# Designing an antibody Fv against a HEPN domain protein

The target is a HEPN domain-containing protein from Actinomycetota: MERLLTERRLQRVETSEESVAALLAAAGRHLDLARSGGAVDPEGAFTLAYDAARKAATAVLARQGLRPTSRGGHLVVVDAMRAQFPDVAGLSSLDRLRRRRNEAEYPDPRSYDPVVEPEVDDALLVAAACLASATRLVAAGELGIF

The starting Fv is: VH: QVQLQQSGAELVRPGTSVKISCKASGYSHSRDQIGWVKQRPGHGLEWIGDILTRPKFKNYNEKFKGKATLTADTSSSTAYMQLSSLTSEDSAVYFCATPEVDHVYWGQGTTLTVSS VL: DIQMTQSSSSFSVSLGDRTTITCKASEDVLGIFAWFQQKPGNAPRLLISGVPILATGVPSRFSGSGSGKDYTLSITSLQTEDVATYYCQQLAFFSFTFGGGTKLEIK

Here is the predicted structure of the unmutated complex.
């Protein structure tokens, strides 16, 4: 964690219960929308499920007084969850979703591998678990501010 | 596969305390996350709280703050729930559980009877 | 706290029939929701999470649907091993409230 701050991939910010709750609520709305799109647009639904999962993890960082910078991007959220919560349901699977989303956005022309419905189902399960875990973590009194 | 083994049934007097154990064996990425659930006869399920051992965090349903105390011993892979100031309302079956993404592992349950 | 209401406490159904169990939340729980099966003397068993996704090892005659406040568990071609109590649980809000349960019985 300290390395991510020193490298300016994370920045310290003030936390508020209202802003943390808003991030969790937005993540929930993304997940709900992703759930409705899986048969029509599997890649779109997968991407939106990943965005829901990442936003849930971002709410944990916000509760800790942290915000990703443009230098940190999406990867710093994954790195921060891995460093702090390697064995927490959903959060430990976030990098797998990030890598699959990247493959779908920048496909190798030699190996076409479109997102399929079972992959959307997995992403939805991971995102739901991330949201439940994030809700638990932000409520914990022991979760410190950096 | 994860297996959760709970301590045996307890028969106790009102006003005392009891400590229920939940020992995890086998491999799981979420074995460090143990939740606790209460089920009274003729009633549904109530979530009591959970404990993370890494990092060491505890969450309680507000209804059970002051009633339940969650602890864990990582060296023995055992979680504990202590119930204090027991009354007849605490007579129930208590379960421990550890969630995965697509599965939940449950202990067998521990029956607590609080009798005068 | 979020209330989870299962409108029927019990149903009597015939073998081979289709049945549905409903659960209503007092607030939008955004599909962050689970269904459990429990038989007497046993721990609950996860059936569905992330609605409508079946847990590992659950027969395909079970299905889930719903969004917002209203969620449904369906069982097609009811079998004797499906006689149990079914609980819903919301996982969107802290306290993670369960429904009161719905018991299925054979006619």
């Amino acid at each position: 964690m300290e390395r991510l701050l020193t490298e300016r991939r994370l920045q310290r910010v003030e936390t508020s219960e209202e802003s943390v709750a808003a991030l969790l609520a937005a993540a929930g709305r993304h997940l709900d929308l992703a759930r409705s799109g899986g048969a029509v647009d599997p890649e779109g639904a997968f991407t939106l499920a990943y965005d829901a999962a990442r936003k849930a993890a971002t709410a944990v960082l916000a509760r800790q007084g942290l915000r990703p910078t443009s230098r940190g991007g999406h990867l710093v959220v994954v790195d921060a969850m891995r460093a702090q919560f390697p064995d927490v349901a959903g959060l430990s699977s976030l990098d797998r979703l990030r890598r699959r989303r990247n493959e779908a956005e920048y496909p190798d022309p030699r190996s076409y591998d479109p997102v399929v419905e079972p992959e959307v189902d997995d992403a939805l399960l991971v995102a739901a678990a991330c949201l439940a875990s994030a809700t638990r973590l932000v409520a914990a009194g022991e979760l410190g501010i950096f | 596969q994860v297996q959760l083994q709970q301590s045996g049934a307890e028969l106790v007097r009102p006003g005392t305390s009891v400590k229920i154990s939940c020992k995890a064996s086998g491999y799981s990425h979420s074995r460090d996350q143990i939740g606790w659930v209460k089920q009274r006869p003729g009633h549904g399920l109530e979530w009591i709280g959970d404990i993370l051992t890494r990092p060491k965090f505890k969450n309680y349903n507000e209804k059970f703050k002051g009633k339940a105390t969650l602890t864990a011993d990582t060296s023995s892979s055992t979680a504990y729930m202590q119930l204090s100031s027991l009354t007849s309302e605490d007579s129930a079956v208590y379960f421990c559980a550890t969630p995965e993404v697509d599965h939940v592992y449950w202990g067998q349950g521990t029956t607590l009877t609080v009798s005068s | 706290d979020i209330q989870m209401t299962q409108s029927s406490s019990s149903f009597s159904v015939s073998l081979g029939d289709r049945t549905t169990i409903t659960c209503k939340a007092s607030e939008d729980v955004l599909g962050i929701f689970a269904w459990f099966q429990q038989k007497p003397g046993n721990a609950p068993r996860l059936l569905i999470s992330g609605v409508p996704i079946l847990a590992t090892g659950v027969p395909s005659r079970f299905s889930g649907s719903g969004s917002g406040k209203d969620y449904t568990l369906s069982i097609t071609s009811l079998q004797t091993e499906d006689v149990a109590t079914y609980y819903c649980q919301q996982l969107a809000f802290f306290s993670f409230t369960f429904g009161g349960g719905t018991k299925l019985e054979i006619k």

The site spans helical target residues around G28–R35 and D121–A139, plus loops at F85–A89 and A140–L143. Numbering is sequential along each chain. All structures and outcomes come from computation, not experiment. Each mutant is compared with the parent sequence, the best design so far.

## CDR-H2 and CDR-L3

Problem: VH P55 rests on target F85, and VL F94 on target A139. Do VH P55->N and VL F94->L together loosen the hold?

Solution: Yes, the predicted hold is greatly reduced. No reliable pose emerges. Both edits may sacrifice nonpolar packing, but their effects cannot be separated.

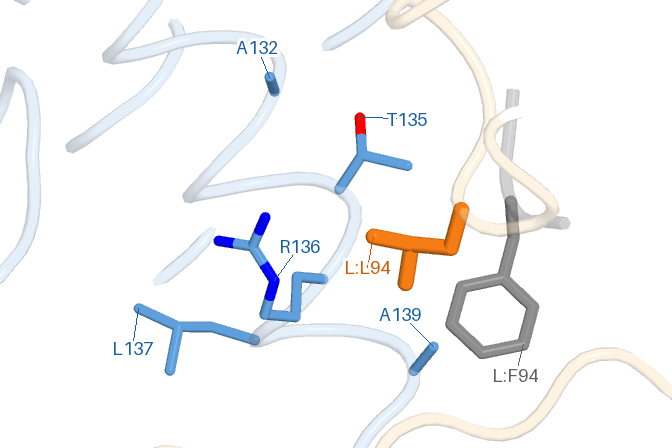
VL F94->L, overlaid on the parent pose near target R136 and A139, with the old side chain gray, the new orange and the target blue. The close-ups each come from a single predicted structure, whose polar contacts are dashed; the text follows the consensus of the predictions, so the two can differ.

Problem: VH F57 lies against target F85, L137, A140, E142 and L143. VH N59 hydrogen-bonds to the backbone of target R136 and A140. Which binds more strongly, the parent sequence or VH F57->Y with N59->R?

Solution: The parent, by a wide predicted margin. The mutant cannot be placed confidently. A hydroxyl on a largely nonpolar patch, or positive charge beside target R136, could be responsible.

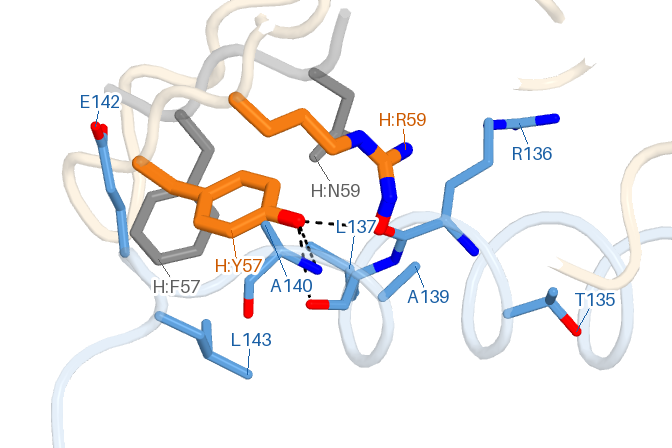
VH F57->Y and N59->R near target R136, L137 and A140.

Problem: VL F96 contacts target T135 and R136. After VL F96->S, does binding go down?

Solution: No, predicted binding stays about level. Serine only grazes target R136, VL I32 gains target A132, and VH N59 loses target A140. The ring appears dispensable.

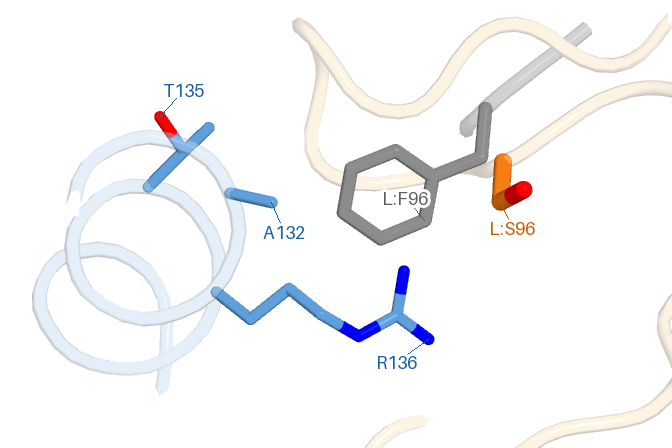
VL F96->S near target T135 and R136.

Problem: VH D50 forms a salt bridge with target R136. Does VH D50->S weaken the hold?

Solution: Yes, the modelled hold drops sharply, leaving no dependable pose. Short, neutral serine cannot balance arginine's charge, suggesting that the bridge anchors the complex.

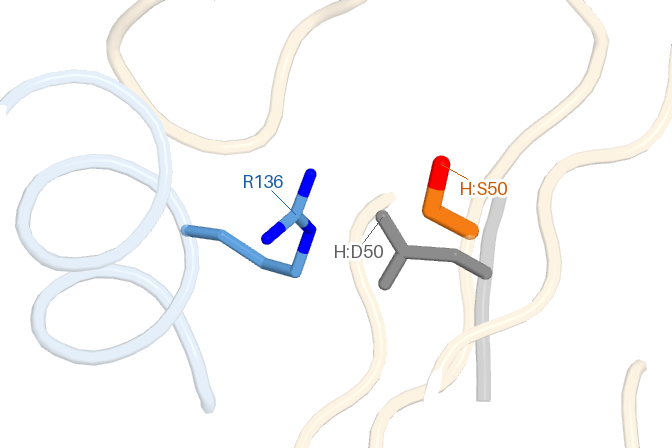
VH D50->S, overlaid on the parent pose beside target R136.

## CDR-L2 and the VH loops

Problem: VL I53 sits against target D121, L124 and L125. How does VL I53->D rank against the parent sequence?

Solution: The parent is predicted to bind far more strongly. The mutant's placement is uncertain. A carboxylate probably suits neither the target's leucines nor its acidic D121.

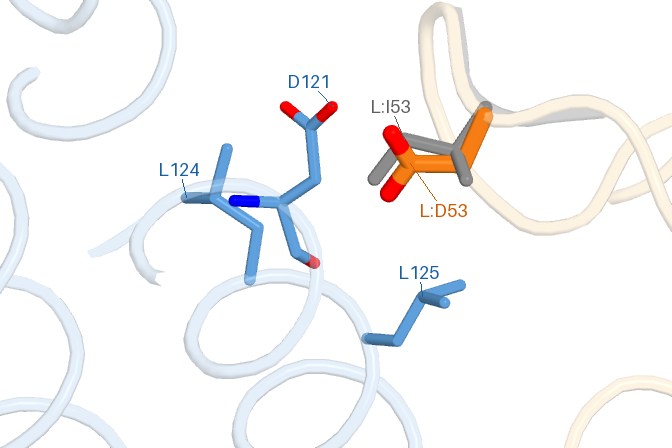
VL I53->D, overlaid on the parent pose near target D121, L124 and L125.

Problem: VH H29 grazes target D87, while VH N59 bonds to the backbone of target R136 and A140. After VH H29->N and N59->W, does binding fall?

Solution: No, predicted binding rises, and both edits carry forward. VH N29 still only grazes target D87. VH W59 keeps the bond to target R136 and packs against R136, L137 and A140. Its broad ring plausibly helps, though neither edit is isolated.

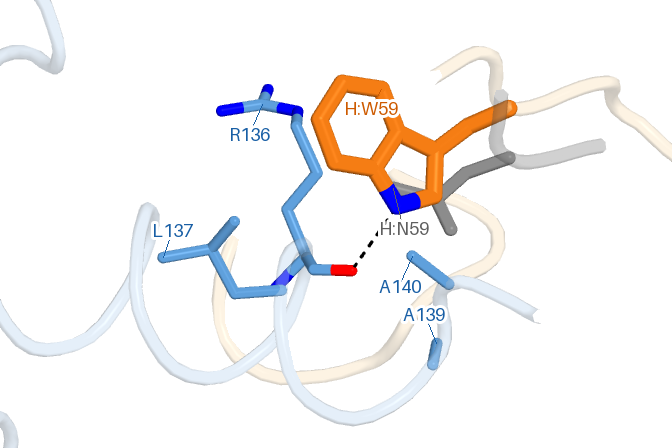
VH N59->W near target R136, L137 and A140.

Problem: VL I53 again covers target D121, L124 and L125. Does VL I53->R reduce the hold?

Solution: Yes, the computed hold is much weaker. Arginine touches target D121 and L125 but loses L124. Since either charge fares badly, this patch probably prefers a nonpolar partner.

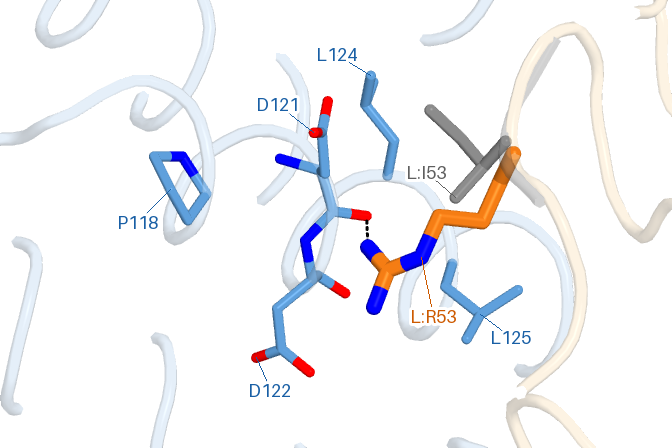
VL I53->R near target D121, L124 and L125.

Problem: VH L52 touches target V88, and VH F57 covers target F85, L137, A140, E142 and L143. Which is stronger, VH L52->V with F57->Y or the parent sequence?

Solution: The parent has the stronger predicted binding. VH V52 meets target D87 instead, and VH Y57 retains only target L137 and E142. New hydrogen bonds from VH Q33, T53 and R54 to target A89 or D87 apparently cannot repay the lost packing. Neither edit alone can be blamed.

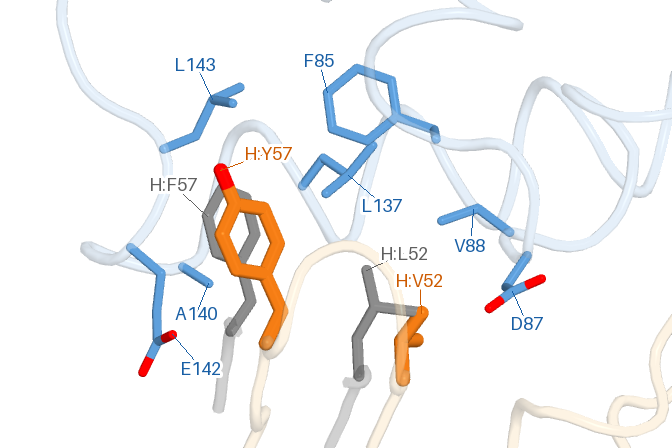
VH L52->V and F57->Y near target F85, D87, V88 and L137.

## Around target G28, T135 and R136

Problem: VL A92 scarcely reaches target T135. After VL A92->Q, does binding decline?

Solution: Yes, predicted binding declines. Glutamine brushes target L24, A25, G28, L131 and T135 without packing firmly. Its amide may be poorly accommodated in these mostly nonpolar surroundings.

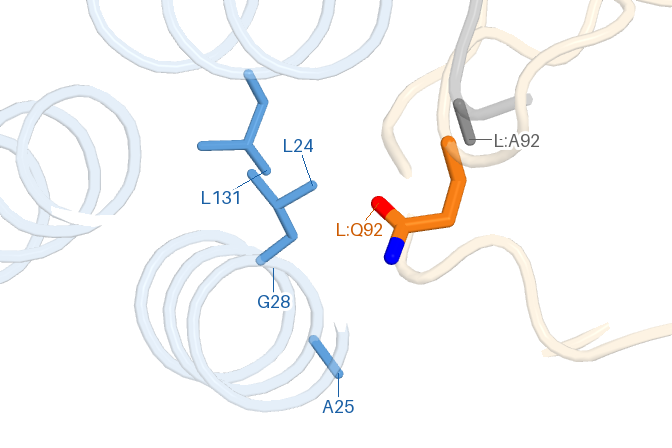
VL A92->Q near target L24, A25, G28 and L131.

Problem: VL L30 rests on target G28, and its backbone hydrogen-bonds to target R35. Does VL L30->H loosen the hold?

Solution: No, the predicted hold becomes firmer, and this edit carries forward. Histidine keeps those contacts and adds packing and a hydrogen bond to target D32. That likely outweighs VL G31 losing its bond to target R35 and VL D28 approaching the like-charged target D32.

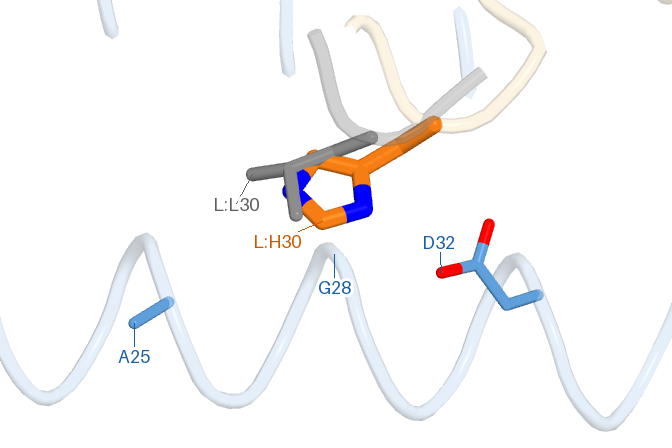
VL L30->H near target G28 and D32.

Problem: VH W59 packs against target R136, L137 and A140 and bonds to the R136 backbone. How does VH W59->M rank against the parent sequence?

Solution: They look equivalent in the prediction, so tryptophan stays. Methionine still covers target R136 and A140, without the bond or L137 contact. VH F57 loses target A140, while VH Q33 gains a bond to target A89. Nonpolar bulk may matter more here than hydrogen bonding.

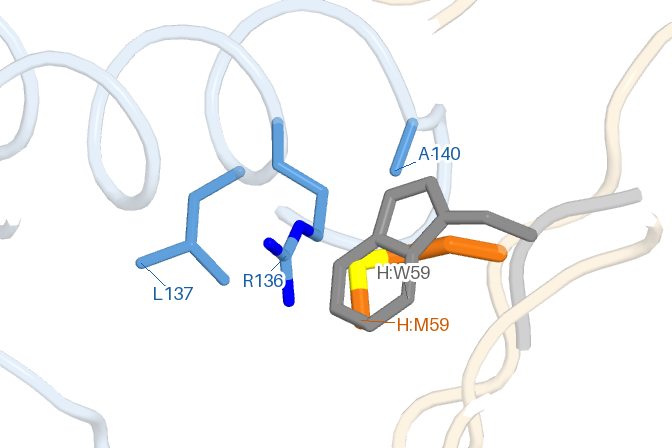
VH W59->M near target R136, L137 and A140.

Problem: VL H30 touches target G28 and hydrogen-bonds to target D32 and R35. After VL H30->V, does binding go down?

Solution: Yes, predicted binding falls steeply. The pose shifts, valine meets target L131 and T135, and VL I32 loses target L31 and L131. Leucine also lacks a polar group yet is tolerated, so valine's short, branched shape may be the trouble.

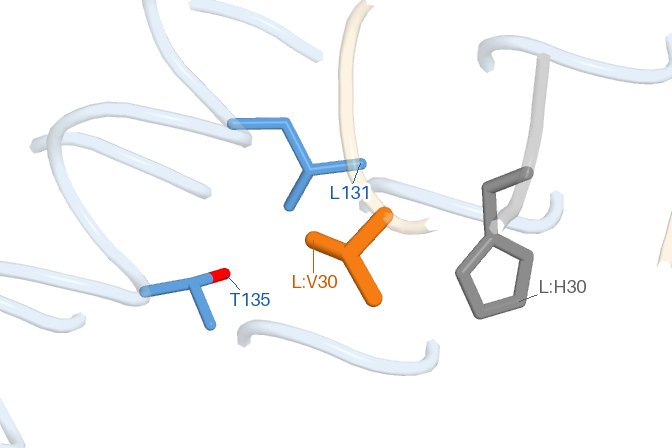
VL H30->V near target L131 and T135, with the parent overlaid on the new pose.

Problem: VL F96 now leans on target R136. Does VL F96->L weaken the hold?

Solution: No, the modelled hold strengthens, and leucine carries forward. It keeps the target R136 contact. VH D102 replaces VH V101 against target L125, V101 leaves target V126, and VH D50 loses some packing on target R136. These contacts do not clearly explain the gain.

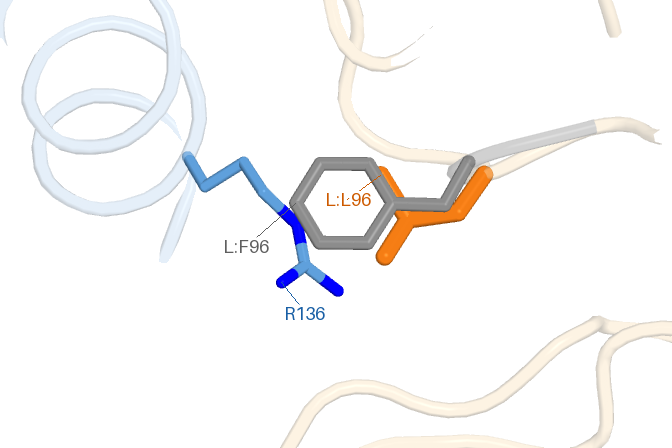
VL F96->L beside target R136.

Problem: VH W59 packs against target R136 and bonds to its backbone, while VL A92 grazes target T135. Which binds more strongly, the parent sequence or VH W59->N with VL A92->L?

Solution: The parent, by a large predicted margin. VL L92 gains packing on target L131 and T135, but VH N59 hardly reaches target R136. Backbone bonds from VH K58 to target E142 and VL F94 to target R136 disappear. Lost bulk at VH 59 or crowding at VL 92 could each contribute.

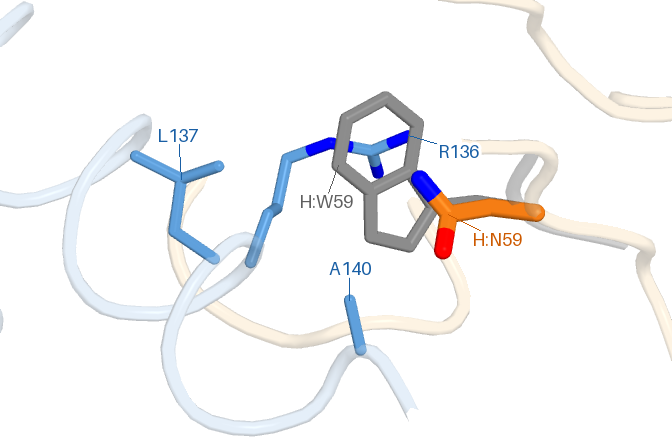
VH W59->N near target R136, L137 and A140.

## What this target wants

The best design carries VH H29->N and N59->W with VL L30->H and F96->L. It has a confidently modelled interface and is predicted to bind far better than the start.

Its sequence is: VH: QVQLQQSGAELVRPGTSVKISCKASGYSNSRDQIGWVKQRPGHGLEWIGDILTRPKFKWYNEKFKGKATLTADTSSSTAYMQLSSLTSEDSAVYFCATPEVDHVYWGQGTTLTVSS VL: DIQMTQSSSSFSVSLGDRTTITCKASEDVHGIFAWFQQKPGNAPRLLISGVPILATGVPSRFSGSGSGKDYTLSITSLQTEDVATYYCQQLAFFSLTFGGGTKLEIK

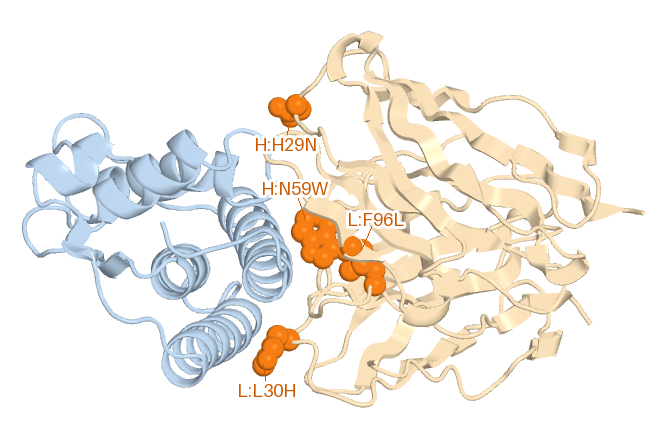
The final complex, with the target pale blue, the binder pale orange and changed side chains as orange spheres.

The predictions favor surrounding target R136 with an acidic partner at VH 50, a large nonpolar residue such as tryptophan or methionine at VH 59, and leucine at VL 96. They also favor histidine at VL 30 facing target D32, nonpolar isoleucine at VL 53 against target L125, and small alanine at VL 92. Paired edits more tentatively support keeping VH L52, P55 and F57 and VL F94.

They disfavor removing the VH D50 charge, adding either charge at VL 53, valine at VL 30 and glutamine at VL 92.